# Mutations at the interface between an antibody Fv and a DUF4258 domain-containing protein

A lysine near the end of the target's first helix stood out in this site, because the heavy chain met it with packing, hydrogen bonds and a salt bridge at once. The target was a DUF4258 domain-containing protein from Candidatus Woesearchaeota archaeon, and the binder was an antibody Fv. Nothing was measured at the bench; all structures and effects on binding were computed.

Target sequence: MHNIHSALLLLKHCTMSKIIITPSFQRKALGRAYHDGLIKNTFCTQKIFGITDQENDTFKLLYQHTTENDLCIACRIQADHIIPITIYPSKRSKRIRNDEH

Starting design: VH: EVQLVESGGGVVQPGRSLRLSCAASGFDLNLNNMHWVRQAPGKGLEWVAVIRFINDQKYYADSVKGRFTISRDNSKSTLYLQMNNLRAEDTAVYYCARGDFVLTGGSVYFLESFDYWGQGTLVTVSS VL: QSVLTQPPSVSAAPGQKVTISCSGSSSNFRYLGVSWYQQLPGTAPKLLIYDNSPRESGIPDRFSGSKSGTSATLGITGLQTGDEADYYCGTDSEDGNAYVFGGGTKLTVL

The two are predicted to dock like this:
């Protein structure tokens, strides 16, 4: 069972072997031209901007990607493994901020 | 209560090395992005380096790349800056600073700001 | 190469209002969270405004932040002599790997 704190600790020590790419996820990701190497590299090296607890050991992660878009990745965490569920681009303007705009 | 306390500054000759420390308390250093920022006498703020919590990934200002190394020891709650091959232009007050974040409704968001700063430690590089 | 441009100095009388601008050179500036820092003489910087407009805890509401297009603005109303300080804007570099401060603005209260 994971919460945001334990999920961040697992992400802190992320390695390529801890990321389990399922066939279902791979097909979705390839439809958007996101290859396994990009996905694994994102978890292990990219700047994370946000994490949301979606219950049932599921988390929505927001990573830096390009100057125009971030990457949003939903994943399940089982024990010490990260199992991506979906990946899609998110405009930088959609970053959730505590402001009064 | 969050506190950051720098130490290790002093007077050194050009070409020598110095290691700065930043003792952190009141938060989990392990889960935070940590930065060094410097200010030459009479000048503005210059960002120097970051260590991210993800795989301790490190980035540096061009002016210090290859000479400075940021690191941390989470068991001692301490951030470090190893400064090698020091030059006169490295003379500055060095601050450690914590990357900011907000908590909102089951989410954590990491921001482009520094919410806590240490008092600074002076490094003087002169012959 | 991101650059943040601030006026070198501004001044106004006690009780009046002043604004300090921060202009970003990159196309991404519009989507970045700009922060503002106060540095009183002989002290460490202190965060005033984060994420363009929210105030840090303990900062009085006479300090305000806003951002429009390529420019961010720090507003200070009801100026006091204790507001004399250097003010810096800051945000991420375009690639997000580094951080950039403006050159700083010296506020004088006359």
């Amino acid at each position: 069972m994971h919460n945001i704190h334990s999920a961040l600790l697992l992400l802190k020590h992320c390695t390529m072997s801890k990321i389990i790419i399922t066939p279902s996820f791979q097909r979705k990701a390839l439809g958007r031209a996101y290859h396994d190497g990009l996905i694994k590299n994102t978890f292990c090296t990219q700047k994370i901007f946000g994490i949301t607890d979606q219950e049932n050991d599921t988390f929505k992660l927001l990573y830096q990607h390009t100057t125009e878009n971030d990457l949003c990745i939903a994943c399940r965490i089982q024990a010490d493994h990260i199992i991506p569920i979906t990946i899609y681009p998110s405009k930088r303007s959609k970053r959730i901020r505590n402001d009064e705009h | 209560e969050v506190q950051l306390v720098e130490s290790g500054g002093g007077v050194v000759q050009p070409g020598r090395s110095l290691r700065l420390s930043c003792a952190a308390s009141g938060f989990d250093l392990n889960l935070n992005n940590m930065h060094w920022v410097r200010q030459a006498p009479g000048k503005g703020l210059e960002w120097v380096a970051v260590i991210r919590f993800i795989n301790d990934q490190k980035y540096y200002a061009d002016s210090v790349k290859g000479r400075f190394t940021i690191s941390r020891d989470n068991s001692k709650s301490t951030l470090y800056l190893q400064m090698n091959n020091l030059r006169a232009e490295d003379t500055a007050v060095y601050y450690c600073a914590r990357g900011d974040f907000v908590l909102t409704g089951g989410s954590v968001y990491f921001l482009e700001s520094f919410d806590y700063w240490g008092q600074g430690t002076l490094v003087t590089v002169s012959s | 190469q991101s650059v943040l441009t601030q006026p070198p100095s501004v001044s106004a009388a006690p009780g009046q209002k002043v604004t300090i601008s921060c202009s970003g050179s990159s196309s991404n500036f519009r989507y970045l969270g700009v922060s503002w820092y106060q540095q009183l003489p002989g002290t460490a910087p202190k965060l005033l405004i984060y994420d363009n407009s929210p105030r840090e805890s303990g900062i009085p509401d006479r300090f305000s932040g806003s951002k429009s297009g390529t420019s961010a603005t720090l507003g200070i109303t009801g100026l006091q002599t204790g507001d004399e300080a250097d003010y810096y804007c800051g945000t991420d570099s375009e690639d997000g790997n580094a951080y950039v401060f403006g050159g700083g603005t010296k506020l004088t209260v006359l």

Binder residues carry the prefix H: (heavy chain) or L: (light chain), and target residues have no prefix. Numbering is sequential along each chain and follows no antibody scheme. Each round was built on, and compared with, the best design so far, termed the reference.

In the starting model, that lysine, Lys12, was surrounded by H:Asn30, H:Phe53, H:Asn55 and H:Asp56. CDR-H3 lay along a target strand, with H:Gly106, H:Val108 and H:Phe110 hydrogen bonded backbone to backbone with Asp53, Ile51 and Phe49, respectively. The light chain reached Lys47, the loop around Thr67 and the C-terminal segment around Arg97.

## Between the target strand and the C-terminal segment

Round 1 introduced H:tyrosine 109 to serine, and the binder was predicted to bind the target as before. In CDR-H3, the tyrosine had rested against Gly50 and Ile96, whereas the serine only grazed Phe49 and Gly50. The ring's packing therefore appeared to contribute little. The starting design remained the reference.

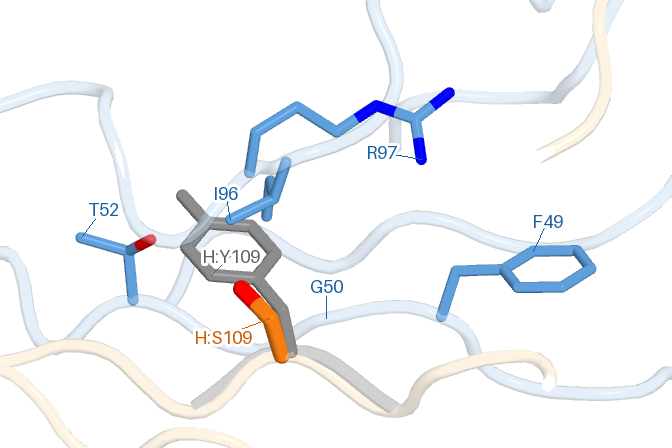
H:tyrosine 109 to serine, with the old side chain in gray, the new one in orange and target residues, including Phe49, Gly50 and Ile96, in blue. These views use one predicted model apiece and draw its polar contacts as dashes; some don't hold up in repeat predictions, and the text doesn't count them.

With H:tyrosine 109 to phenylalanine, in round 2, recognition of the target was expected to continue unaltered. Phenylalanine lacks only the hydroxyl, and it preserved the packing against Gly50 and Ile96. The hydroxyl thus seemed dispensable, and the mutation was not carried forward.

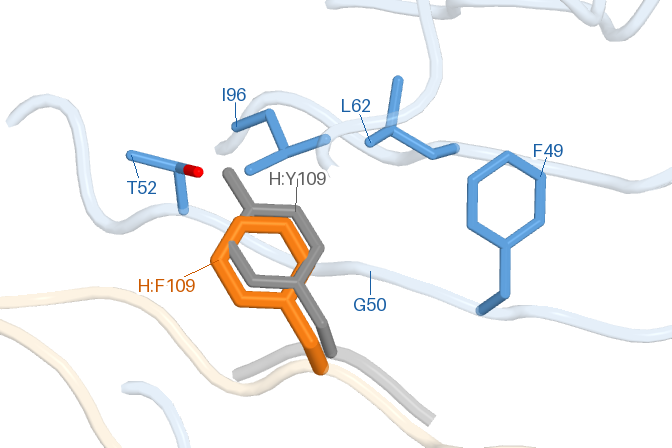
H:tyrosine 109 to phenylalanine, shown with target Phe49, Gly50 and Ile96.

Round 3 assessed L:glycine 33 to leucine, and the variant was predicted to bind more strongly than the reference. This CDR-L1 glycine had made only glancing contact with Arg97, while the leucine settled against Arg95 and Ile96. Nearby, H:Glu112 gained packing with Phe49, L:Tyr31 moved from Arg92 and Ser93 to Thr67 and Glu68, and L:Asp51 lost its salt bridge to Arg97. Leucine suits the nonpolar surface offered by an isoleucine and the aliphatic part of an arginine, and covering it plausibly helped to outweigh that loss. The variant became the reference.

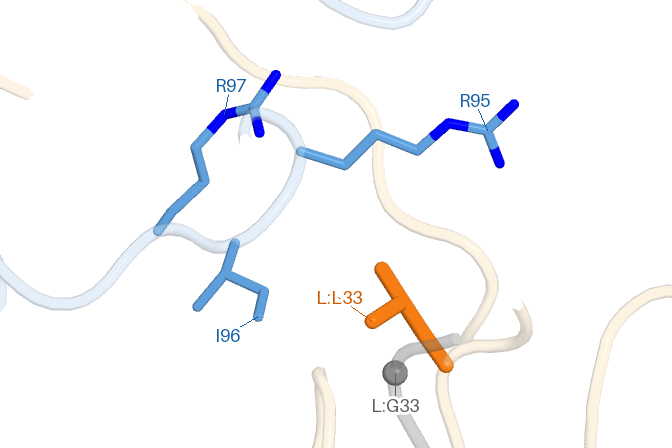
L:glycine 33 to leucine, shown with target Arg95, Ile96 and Arg97.

## The polar flanks

Round 4 combined H:asparagine 30 to glutamine with L:aspartate 92 to serine, and the computed strength of the interaction was essentially unaffected. In CDR-H1, glutamine kept the packing and backbone hydrogen bond to Lys12 and reached Leu9, but gave up the side-chain hydrogen bond to the lysine. In CDR-L3, a salt bridge to Lys47 dwindled to a marginal contact. Elsewhere, H:Leu31 gained packing with His5 and Leu8, and H:Phe53 replaced H:Ile54 against Ile48. New packing may have offset the polar losses, although the mutations were not tested separately. Neither was kept.

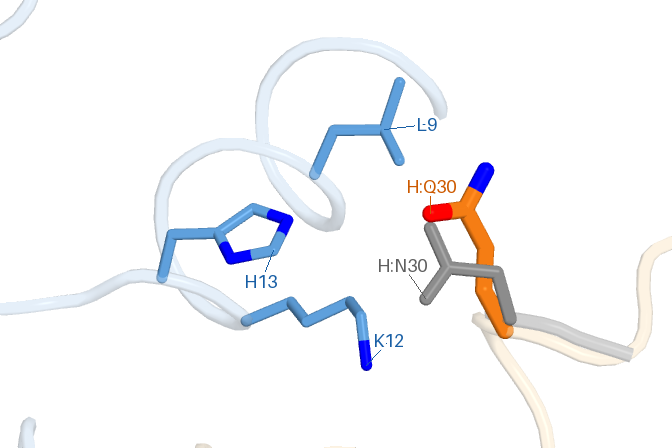
H:asparagine 30 to glutamine, shown with target Leu9, Lys12 and His13.

Round 5 examined L:aspartate 95 to tyrosine, which did not appreciably move predicted binding. The backbone hydrogen bond from this CDR-L3 position to Gln64 persisted, and the new ring lay against Thr67. However, L:Tyr31 lost its own packing with Thr67 and L:Gly96 lost its hydrogen bond to Lys47, alongside some shifts in the heavy chain. The ring seemed mainly to exchange one contact for another, and the aspartate was retained.

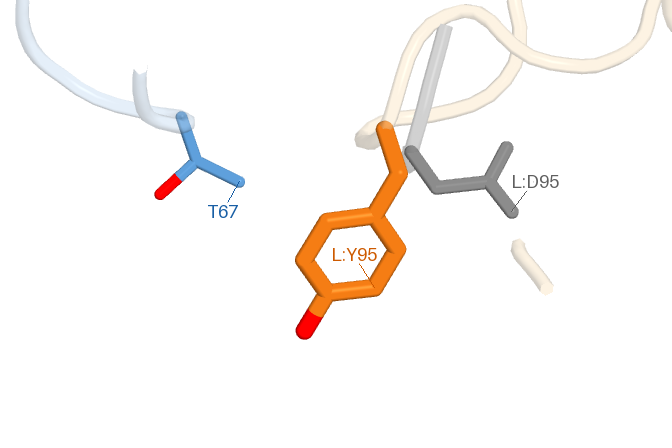
L:aspartate 95 to tyrosine, shown with target Thr67.

## The strand edge and the adjoining helix

In round 6, the binder with H:tyrosine 109 to isoleucine was comparable to the reference in predicted binding. The tyrosine leaned on Arg97 in this reference, whereas isoleucine merely brushed Phe49 and Gly50. Small polar, aromatic and branched replacements had all been tolerated, suggesting that little depended on this side chain. The reference was unchanged.

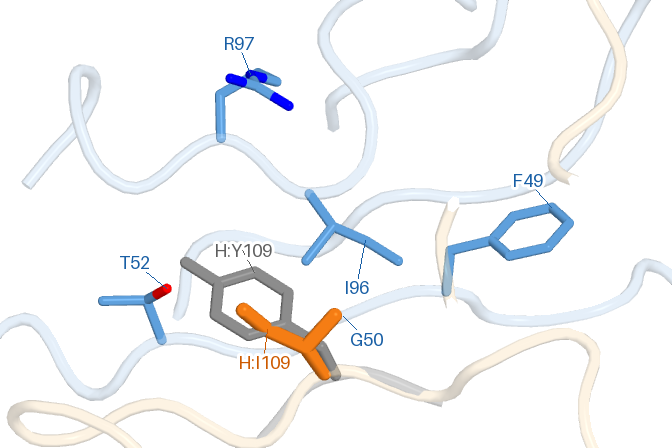
H:tyrosine 109 to isoleucine, shown with target Phe49, Gly50 and Arg97.

Round 7 introduced H:glycine 106 to serine together with L:arginine 55 to glutamine, and the binder was predicted to bind the target more readily. Serine kept the backbone pairing with Asp53 and added a side-chain hydrogen bond to that residue's backbone. In CDR-L2, the arginine had made no lasting contact, and the glutamine just reached Asn98. H:Phe53 also gained packing with Ile48. Serine may have secured the end of the strand pairing, and removing a positive charge may have suited the arginine-rich target segment, but neither mutation could be credited alone. Both entered the reference.

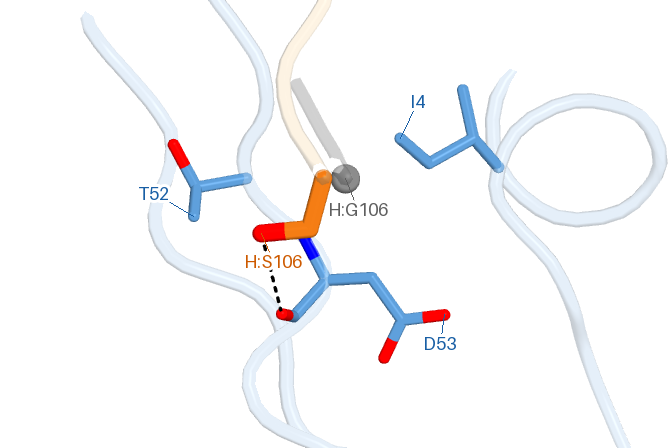
H:glycine 106 to serine, shown with target Ile4, Thr52 and Asp53.

With H:valine 108 to isoleucine, in round 8, recognition of the target was expected to stay much the same. Both residues packed against Ile4 and paired with the backbone of Ile51. The site apparently had room for an extra carbon but offered it no new partner, and valine was retained.

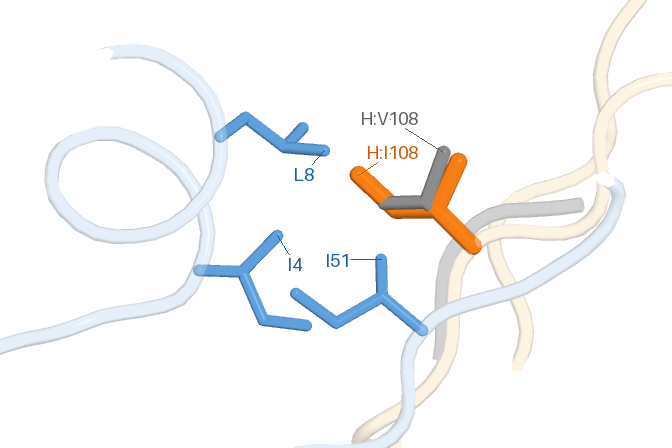
H:valine 108 to isoleucine, shown with target Ile4, Leu8 and Ile51.

Round 9 assessed H:phenylalanine 53 to tyrosine, and the variant was predicted to bind less strongly than the reference. The CDR-H2 ring still sat against Leu8, Lys12 and Ile48, its backbone gained a hydrogen bond to Lys12, and H:Ile54 gained packing with Thr45. These contacts did not explain the decline. One possibility was that the hydroxyl shed water in a largely nonpolar site without finding a hydrogen-bonding partner. The mutation was discarded.

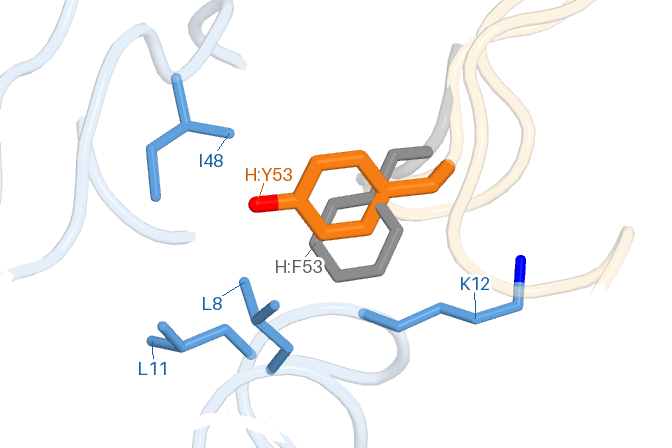
H:phenylalanine 53 to tyrosine, shown with target Leu8, Leu11, Lys12 and Ile48.

In round 10, H:serine 106 to asparagine left the computed strength of the interaction about the same. Asparagine reproduced both the backbone pairing with Asp53 and the side-chain hydrogen bond to its backbone. Either small hydrogen-bond donor seemed able to fill this role, and serine stayed in the reference.

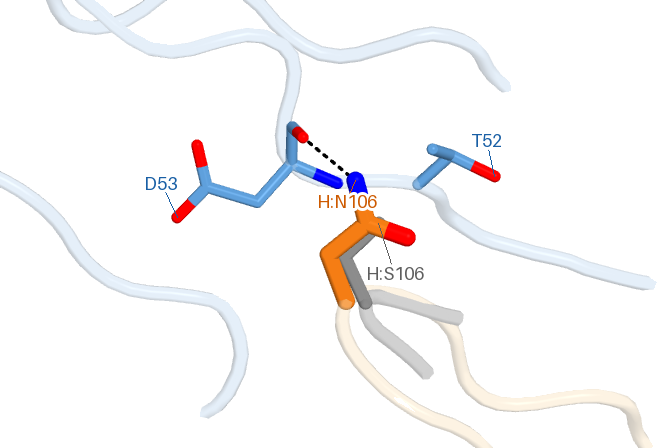
H:serine 106 to asparagine, shown with target Thr52 and Asp53.

Round 11 examined H:serine 106 to arginine, which improved predicted binding. Arginine preserved the hydrogen bonds to Asp53, lay along Asp53 and Glu55, and formed a salt bridge with Glu55. Its length and positive charge probably suited this acidic stretch in a way that serine and asparagine could not. Other shifts may also have mattered: H:Val102 and L:Tyr50 engaged Arg97, while packing was lost between H:Leu31 and Leu9, H:Ile54 and Leu11, and H:Ser107 and Thr52. The variant became the reference.

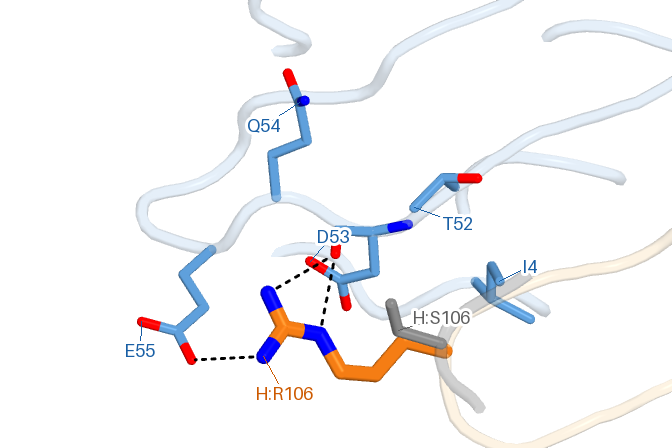
H:serine 106 to arginine, shown with target Thr52, Asp53, Gln54 and Glu55.

In round 12, the binder with H:valine 108 to proline and H:tyrosine 109 to glutamine was predicted to be far weaker than the reference. The valine had nestled among Ile4, Leu8 and Ile51 while pairing with the Ile51 backbone, and the tyrosine had rested on Arg97. The variant could not be placed reliably on the target, so its contacts were unknown. Proline was the likelier cause, since it lacks an amide hydrogen for strand pairing and H:Tyr109 had tolerated other replacements, but it was not tested alone. Neither mutation was kept.

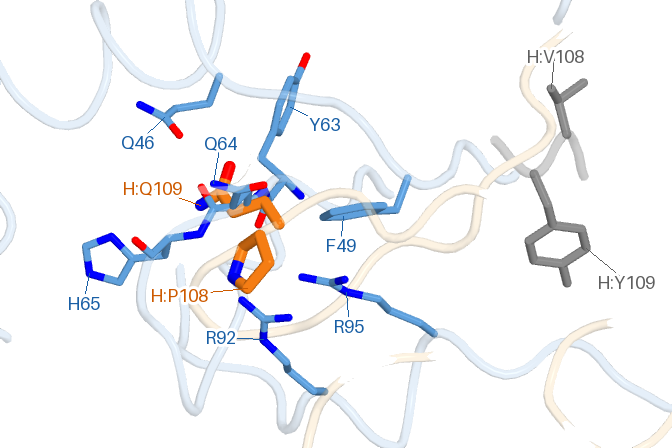
H:valine 108 to proline and H:tyrosine 109 to glutamine, laid onto the earlier design's pose and shown with target residues including Phe49, Tyr63, Gln64 and Arg95.

## The light-chain face and neighbouring CDR-H3 positions

Round 13 introduced L:asparagine 28 to aspartate and L:glutamate 94 to alanine, and the binder was predicted to bind much as before. In CDR-L1, a faint contact with Thr67 became packing, and in CDR-L3 a faint contact with Arg92 gave way to a hydrogen bond from the alanine backbone. Meanwhile, the H:Arg106 side chain lost its hydrogen bond to Asp53, L:Gly96 lost its bond to Lys47, and H:Arg52 no longer sat close to that like-charged lysine. Gains and losses appeared to cancel, and the reference stood.

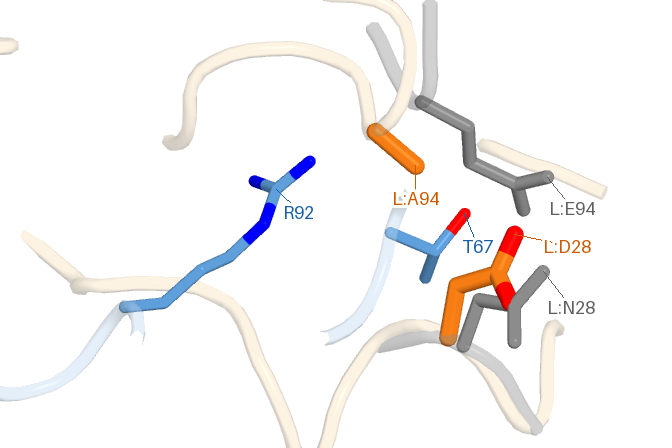
L:glutamate 94 to alanine and L:asparagine 28 to aspartate, shown with target Thr67 and Arg92.

With H:valine 102 to tryptophan and H:arginine 106 to valine, in round 14, recognition of the target was expected to deteriorate sharply. Tryptophan lay against Ile96 and His101 instead of Arg97. H:Val106 kept only the backbone pairing with Asp53, forfeiting the arginine's side-chain hydrogen bond, packing and salt bridge. H:Ile54 regained Leu11, but L:Tyr31 lost packing with Thr67 and a hydrogen bond to Glu68, and L:Tyr50 lost its hydrogen bond to Arg97. Both the missing charge and displacement by the bulky indole could have contributed. The pair was discarded.

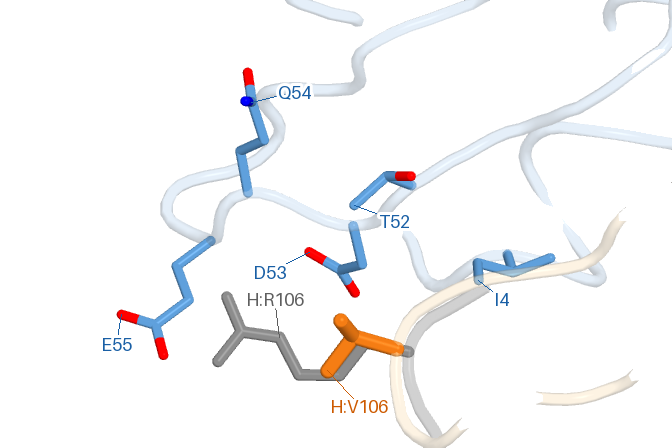
H:arginine 106 to valine, shown with target Thr52, Asp53, Gln54 and Glu55.

Round 15 assessed H:leucine 111 to tyrosine with L:tyrosine 50 to aspartate, and the variant was predicted to bind about as strongly as the reference. The new CDR-H3 tyrosine kept the leucine's packing with Arg97, extended it to Ile96 and hydrogen bonded to the Arg97 backbone. The framework tyrosine had packed against Arg97 and hydrogen bonded to it, whereas the aspartate found no stable partner despite its complementary charge. One chain may have gained what the other lost. Neither mutation was carried forward.

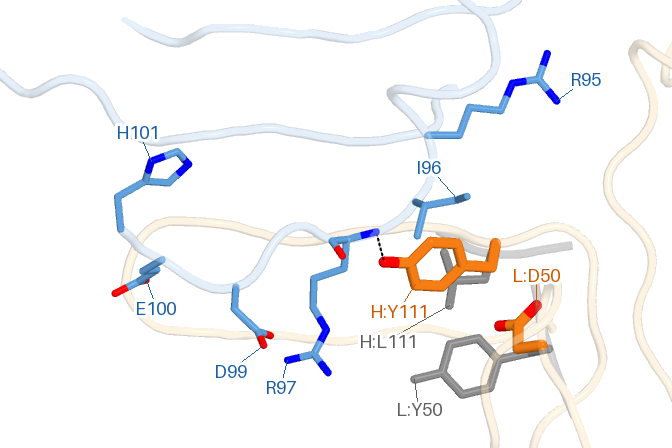
H:leucine 111 to tyrosine and L:tyrosine 50 to aspartate, shown with target Arg95, Ile96, Arg97 and Asp99.

## The whole interface

The best design was the variant from round 11, which differed from the start by H:glycine 106 to arginine, L:glycine 33 to leucine and L:arginine 55 to glutamine. Its predicted binding was far better than that of the starting design, and its interface was modelled with confidence.

Final design: VH: EVQLVESGGGVVQPGRSLRLSCAASGFDLNLNNMHWVRQAPGKGLEWVAVIRFINDQKYYADSVKGRFTISRDNSKSTLYLQMNNLRAEDTAVYYCARGDFVLTGRSVYFLESFDYWGQGTLVTVSS VL: QSVLTQPPSVSAAPGQKVTISCSGSSSNFRYLLVSWYQQLPGTAPKLLIYDNSPQESGIPDRFSGSKSGTSATLGITGLQTGDEADYYCGTDSEDGNAYVFGGGTKLTVL

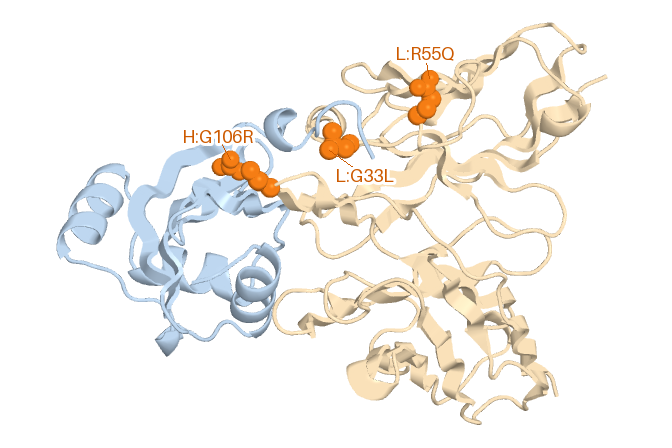
The final complex, with the target in pale blue, the binder in pale orange and the side chains that differ from the start as orange spheres.

The predictions favored a CDR-H3 paired with the target strand from Phe49 to Asp53. Along it, they preferred a long, positive side chain at H:106, within reach of Glu55, and accepted valine or isoleucine at H:108 against Ile4. They also favored phenylalanine over tyrosine at H:53, among Leu8, Lys12 and Ile48, and leucine over glycine at L:33, against Arg95 and Ile96. L:Gln55 was supported only as part of a pair. H:Phe110, H:Asn55 and H:Asp56 made close contacts in both the starting and final models but were never varied.

The models were largely indifferent to the single replacements at H:109 and to mutations that traded one peripheral contact for another. They argued against a ring hydroxyl at H:53 and, on the evidence of paired mutations only, against proline within the paired strand and against combining a bulky residue at H:102 with loss of the arginine at H:106.